# Mutating a minibinder against BtrO

The target was BtrO, the 4-(gamma-L-glutamylamino)butanoyl-[BtrI acyl-carrier protein] monooxygenase of Niallia circulans.

Target sequence: MDNKERNTLYQVVYAISGVTGEDGDELVETFKQGPMEVDKRDFFEIVQRVESLFDCTLDMNLEGPYLIHADEIVTKITKLNV

Starting binder sequence: SLSLYSSVIFRHIIKRFKKGFSEEEIKKMSRDELVSHAIEFLRDFYEDDDYGEELSEEEIEELAERVADEVIKQNQ

Predicted starting complex, target first:
Amino acid sequence: MDNKERNTLYQVVYAISGVTGEDGDELVETFKQGPMEVDKRDFFEIVQRVESLFDCTLDMNLEGPYLIHADEIVTKITKLNV
Amino acid sequence: SLSLYSSVIFRHIIKRFKKGFSEEEIKKMSRDELVSHAIEFLRDFYEDDDYGEELSEEEIEELAERVADEVIKQNQ
């Protein structure tokens, strides 16, 4: 993972932490294990914050189940800003 | 917390509403017909999905107007 992707990951984790209240370092460890399930309210808030932070539109599955794949989000953002 | 008019929720609503109609059907509907369909859709949408908010009839009608206007805009 290059420096640009790592910085993006930390910004995404920071936004998620702000919504869920979970510690950022623990979130990173969680994402190494796989996606994190969140309730619908948190999911929509996270997507809103990330889209605002990067001034982008994410093509996220809004029907559910509500899973946060941090690596997929980082990849989507990185492709938009290349 | 979620807002009635957050861009994320609104885009989700538009996508699901438009699934119910072809482009040709949308072209044939008046704005009033679209609003009527949107009201029915939004009542079911908020009843079936928990977005953490309850909408009054006035809020549903206001949101339905915005849904209809956006659908018309996208189908131009």

All structures and binding effects are predictions, not measurements, and may be mistaken.

## Trial 1

The binder mutations L2V, R11Y and H12R weakened the modelled interaction relative to the starting design, the first reference. They shifted an arginine along helix 1, but neither design had a reliable placement on the target, so contacts could not explain the loss.

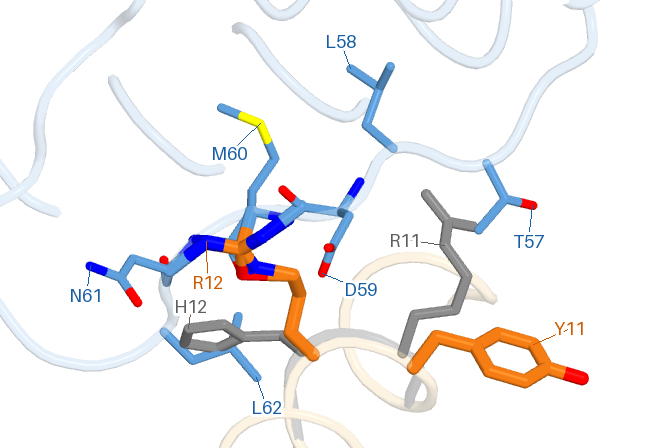
Binder mutations H12R and R11Y (old side chains gray, new orange) by target residues T57 to L62 (blue), with the old binder laid onto the new pose. In every panel, a dashed line is a polar contact in that particular model; the text follows the consensus of the predictions, so the two can differ.

## Trial 2

R16Y, K19R and D50Y had a negative predicted effect. Tyrosines replaced charges in the binder's first helix and a loop, and its position remained uncertain.

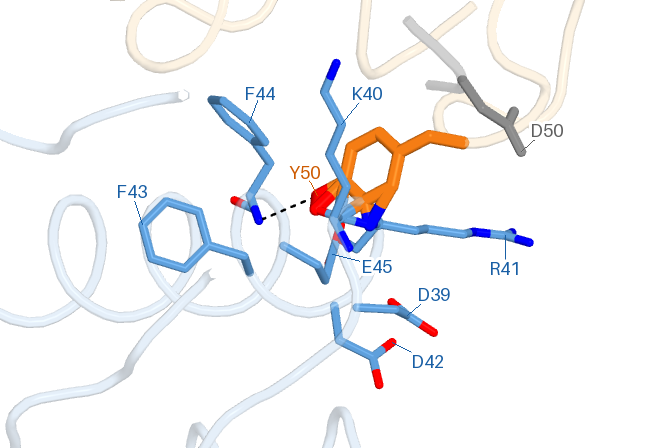
Binder mutation D50Y beside target residues D39 to E45.

## Trial 3

With S7P, H12T, I14V and Y51F, the design was expected to be a weaker binder. Proline can disturb a helix, but no dependable pose supported that explanation.

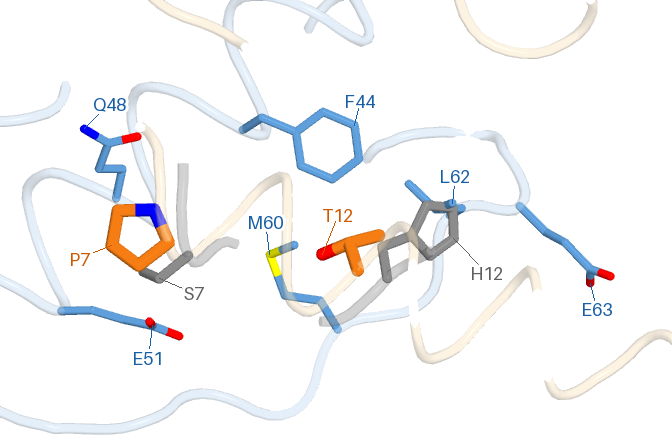
Binder mutations H12T and S7P near target F44, Q48, E51 and L62.

## Trial 4

H12K, I14V, D49E and Y51F left the modelled interaction essentially unchanged. These mostly conservative mutations did not settle the binder on a site and were not kept.

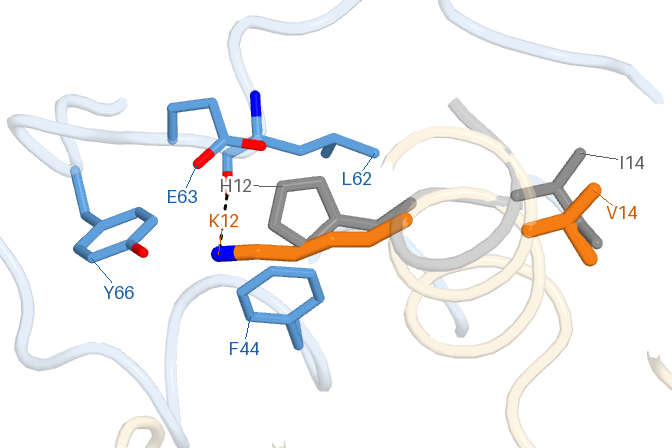
Binder mutations H12K and I14V with target F44, L62, E63 and Y66.

## Trial 5

The predicted effect of S7L, R11F, H12Y and K19N was negative. Helix 1 became more hydrophobic and less positive without finding a well-defined site.

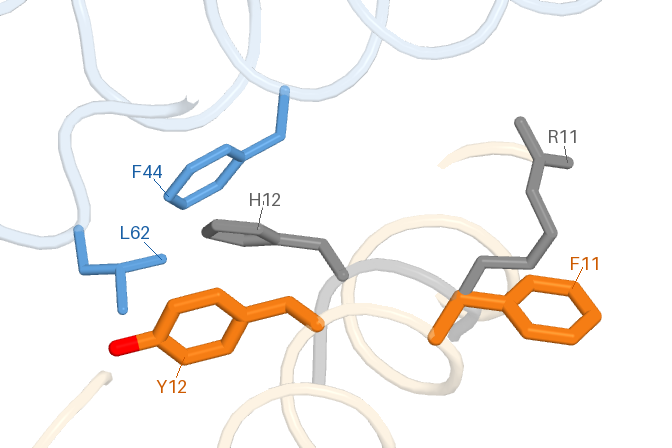
Binder mutations H12Y and R11F by target F44 and L62, with the old binder superimposed on the new pose.

## Trial 6

S7T, I9R, H12Y and I13L made the modelled interaction weaker. A charge replaced the binder's hydrophobic I9, but the placement was too doubtful to identify a cause.

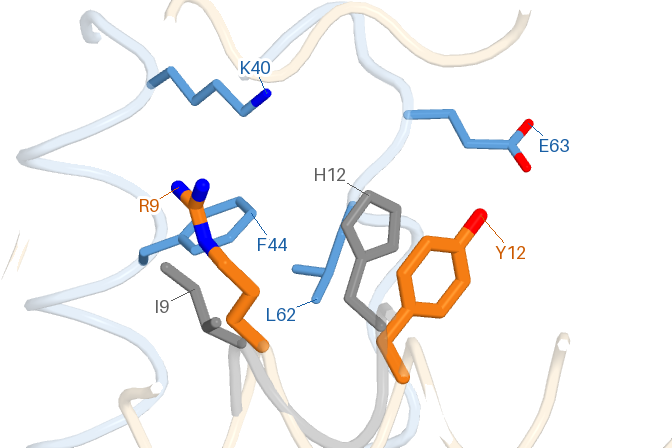
Binder mutations H12Y and I9R near target K40, F44, L62 and E63.

## Trial 7

I9R and H12Y, now with G52E, again gave a design expected to bind more weakly. The repetition cast suspicion on the shared pair, without separating them or supplying trustworthy contacts.

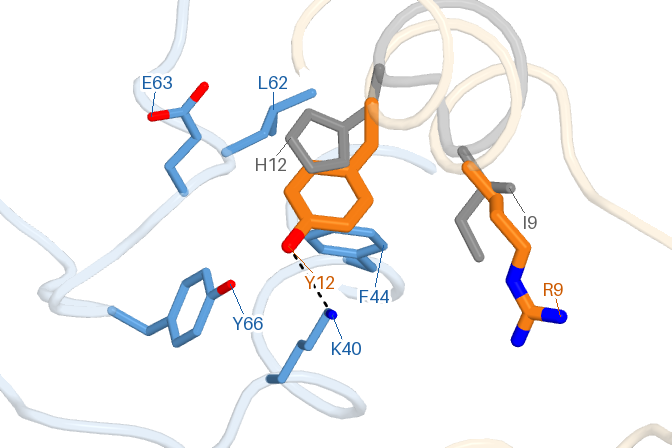
Binder mutations H12Y and I9R with target K40, F44, L62, E63 and Y66.

## Trial 8

For L2E, S7R, V8R and R16N, the predicted effect was negative. Charges replaced uncharged side chains near the binder's N-terminus, and the binding mode stayed unresolved.

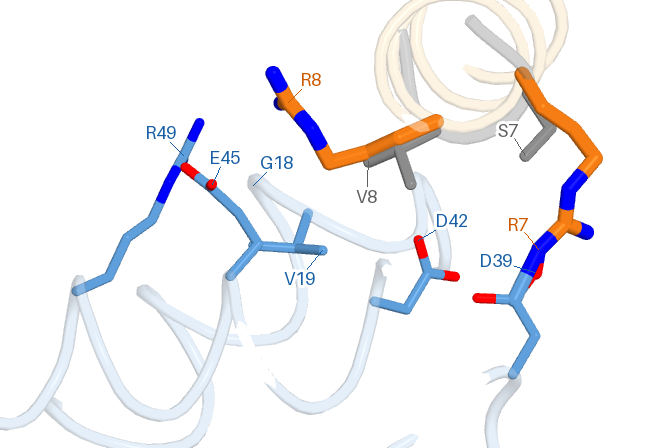
Binder mutations V8R and S7R near target D39, D42, E45 and R49, with the old binder overlaid on the new pose.

## Trial 9

R16Q, L42I and Y51F made the modelled interaction much stronger, and this design became the reference. A credible pose emerged: binder Q16 hydrogen-bonded to target E63, while F51, in a binder loop, lay against target K40 and R41. Lysine and arginine have long hydrocarbon stems that can support an aromatic ring. Binder I42, in helix 3, made no lasting target contact.

No mutation could be credited alone. Y51F had brought no gain in trials 3 and 4, so its companions probably mattered.

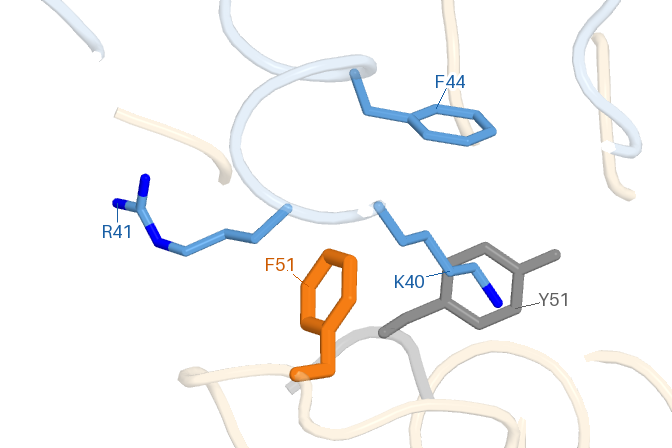
Binder mutation Y51F beside target K40, R41 and F44.

## Trial 10

S7Y, K19N, F45Y and F51L had a strongly negative predicted effect. In the reference, binder S7 hydrogen-bonded to target Q48, and binder K19 formed a salt bridge with target E63. The binder's F45 rested against target K40 and F44, and its F51 against target K40 and R41. The mutant lost its defined pose, plausibly in part because both phenylalanines were altered.

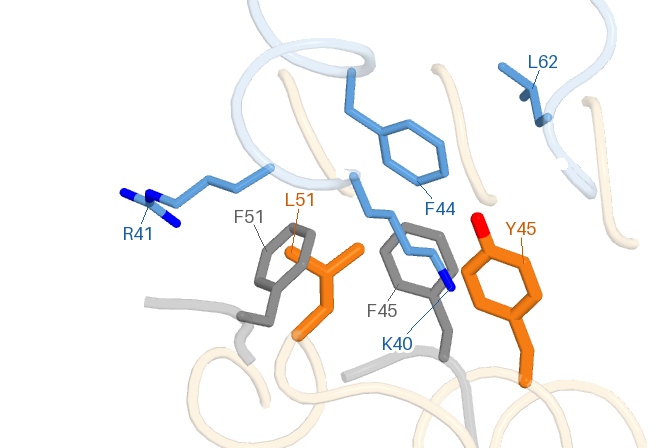
Binder mutations F45Y and F51L with target K40, R41, F44 and L62.

## Trial 11

The design carrying R11H, D48W, D49Y and F51D was expected to be a much weaker binder. Salt bridges had joined binder R11 to target E51 and binder D48 to target K40, whereas binder D49 had no persistent partner. Histidine and tryptophan were poor substitutes for those charges, and aspartate lacked the packing surface of binder F51. Any of these changes could have contributed, and the mutant could no longer be reliably placed.

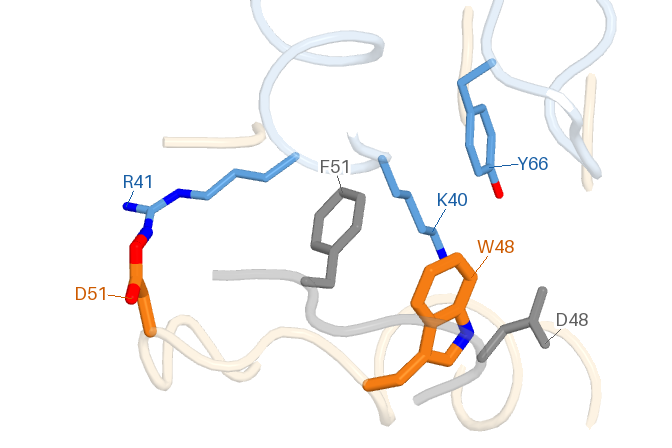
Binder mutations F51D and D48W near target K40, R41 and Y66, with the old binder laid onto the new pose.

## Trial 12

H12G, K15Q, K19A and E61K slightly strengthened the modelled interaction and were carried forward. Binder K15 had made no stable contact, but Q15 hydrogen-bonded to the backbone of target L62 and packed against L62 and E63. Binder G12 kept little of the histidine's packing with target F44 and L62, and binder A19 gave up the salt bridge to target E63. Binder position 61 remained uninvolved.

Elsewhere, binder R11 gained a hydrogen bond to the target's L58 backbone, and binder Q16 traded its bond to target E63 for one to the L62 backbone. Glycine may have made room for this backbone recognition, which apparently just outweighed the losses.

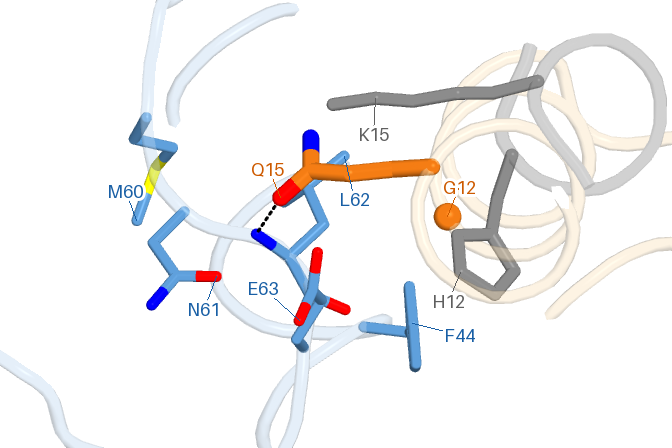
Binder mutations H12G and K15Q with target F44 and M60 to E63.

## Trial 13

After S6D, R11K, Q15V and F51D, the modelled interaction was far weaker, and the pose became uncertain. Binder S6 had hydrogen-bonded to target Q48, while binder R11 had engaged target E51, L58 and L62. Lysine kept the charge but lacked arginine's broad hydrogen-bonding group. The binder also lost its Q15 amide and F51 ring, so the damage was probably spread across the interface.

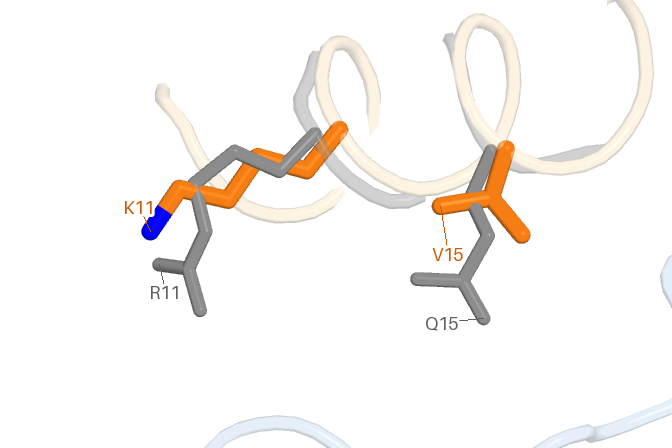
Binder mutations Q15V and R11K, with the old binder overlaid on the new pose and no target residue close enough to draw.

## Trial 14

K18E, Y46F and Q74R had a negative predicted effect. None of these binder positions made steady target contact before or after. Among other small rearrangements, binder D49 came close to target D39, suggesting repulsion between like charges as a possible indirect cause.

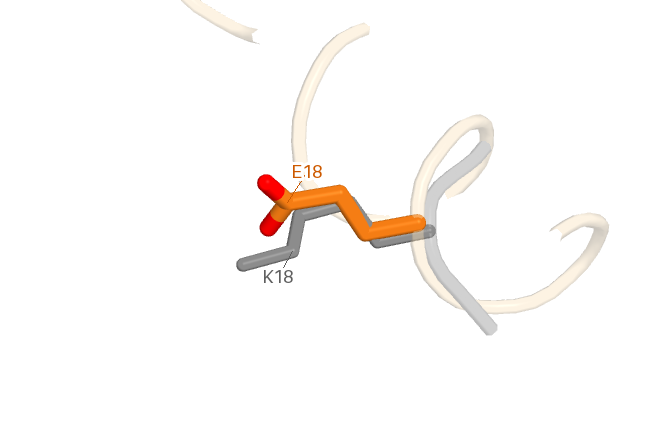
Binder mutation K18E, with no target residue near enough to show.

## Trial 15

Q16E, D44E and E47A produced a design expected to bind far more weakly. Binder Q16 had hydrogen-bonded to target Y66 and the L62 backbone and packed against E63; E16 merely grazed E63. Neighbouring binder Q15 also lost its hold on target L62, while binder positions 44 and 47 had no steady contacts in either design.

Q16E was therefore the likeliest cause. Glutamate resembles glutamine in shape, but its carboxylate cannot donate a hydrogen bond and may have been repelled by target E63.

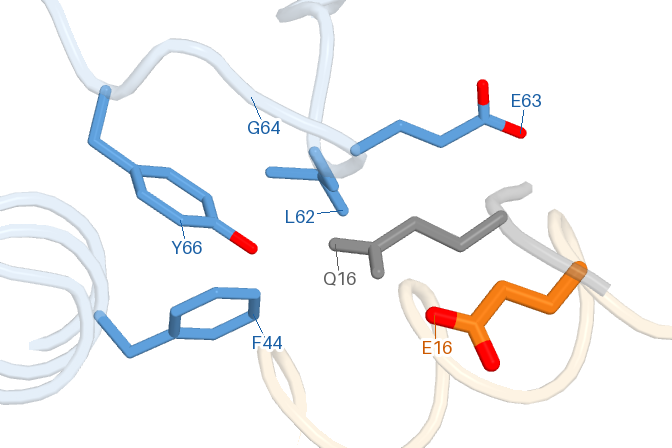
Binder mutation Q16E near target L62, E63, G64 and Y66.

## Trial 16

The predicted effect of S7P, E23K, K28S and E57D was slightly positive, making this design the reference. None of these positions consistently touched the target before or after, binder S7 having already lost its earlier bonds. Binder L2 let go of target F44 and E45, so the contacts did not explain the small gain.

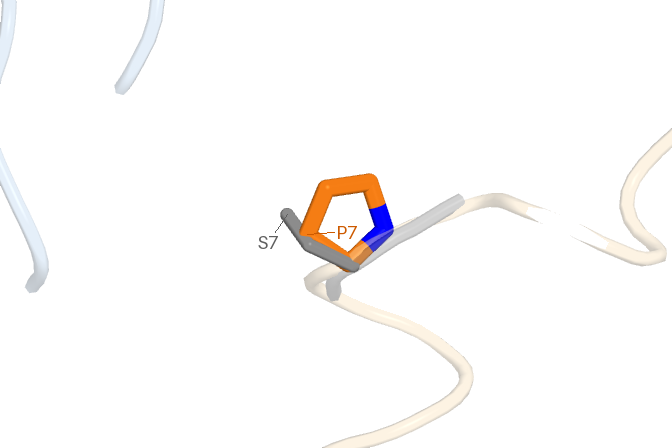
Binder mutation S7P, with no target residue within drawing distance.

## Trial 17

Q15I, Q16R, S28K and D57E greatly weakened the modelled interaction. The pose shifted, and binder I15 lost the glutamine's contacts with target L62 and E63. Binder R16 packed against target L62 and formed a salt bridge with E63, but lacked the hydrogen bonds to target Y66 and the L62 backbone.

The other mutations only restored earlier residues that made no steady contact, which pointed to the loss of the glutamines. Together with trial 15, this suggested that the target loop favored amide hydrogen bonding over either charge.

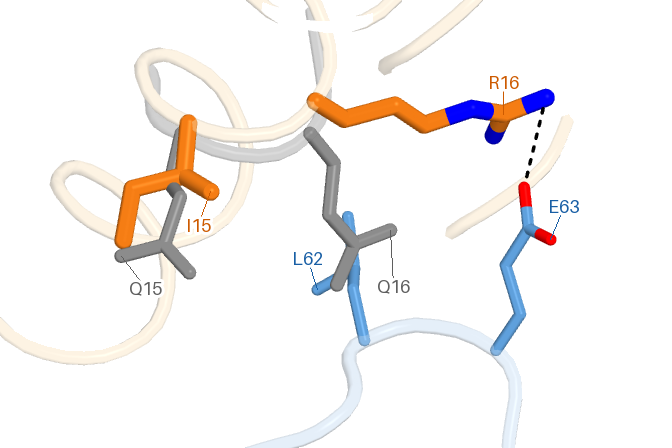
Binder mutations Q16R and Q15I by target L62 and E63, with the old binder superimposed on the new pose.

## What the predictions favor

The best design came from trial 16 and combined the mutations of trials 9, 12 and 16. It was expected to be a much stronger binder than the start, although its interface was predicted with only moderate confidence.

Final binder sequence: SLSLYSPVIFRGIIQQFKAGFSKEEIKSMSRDELVSHAIEFIRDFYEDDDFGEELSDEEIKELAERVADEVIKQNQ

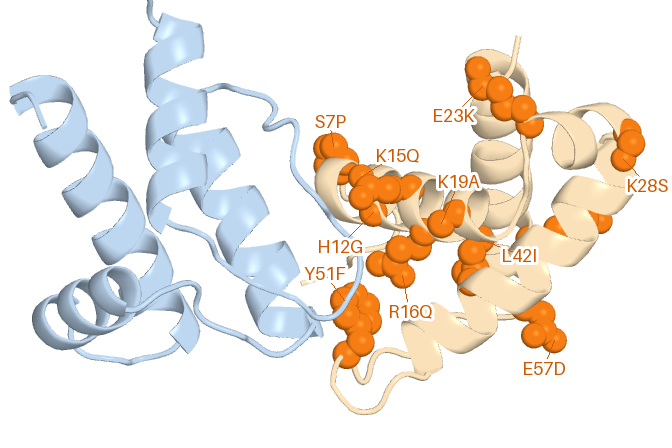
The final complex, with the target pale blue, the binder pale orange and side chains that differ from the start as orange spheres.

The predictions favor glutamines at binder positions 15 and 16, where neutral amides can bond to the target's L62 backbone and, from position 16, to Y66. They favor phenylalanines at binder positions 45 and 51 against target K40, R41 and F44, with the binder's hydrophobic V8 and I9 also covering F44. Polar pairs complete the site: binder R11 with target E51 and the L58 backbone, binder D48 with target K40, and binder S6 with target Q48.

They disfavor charges at binder position 16, branched hydrophobic residues at 15, loss of the ring at 51, and replacement of R11 or D48. Because every trial combined several mutations, each preference remains an inference.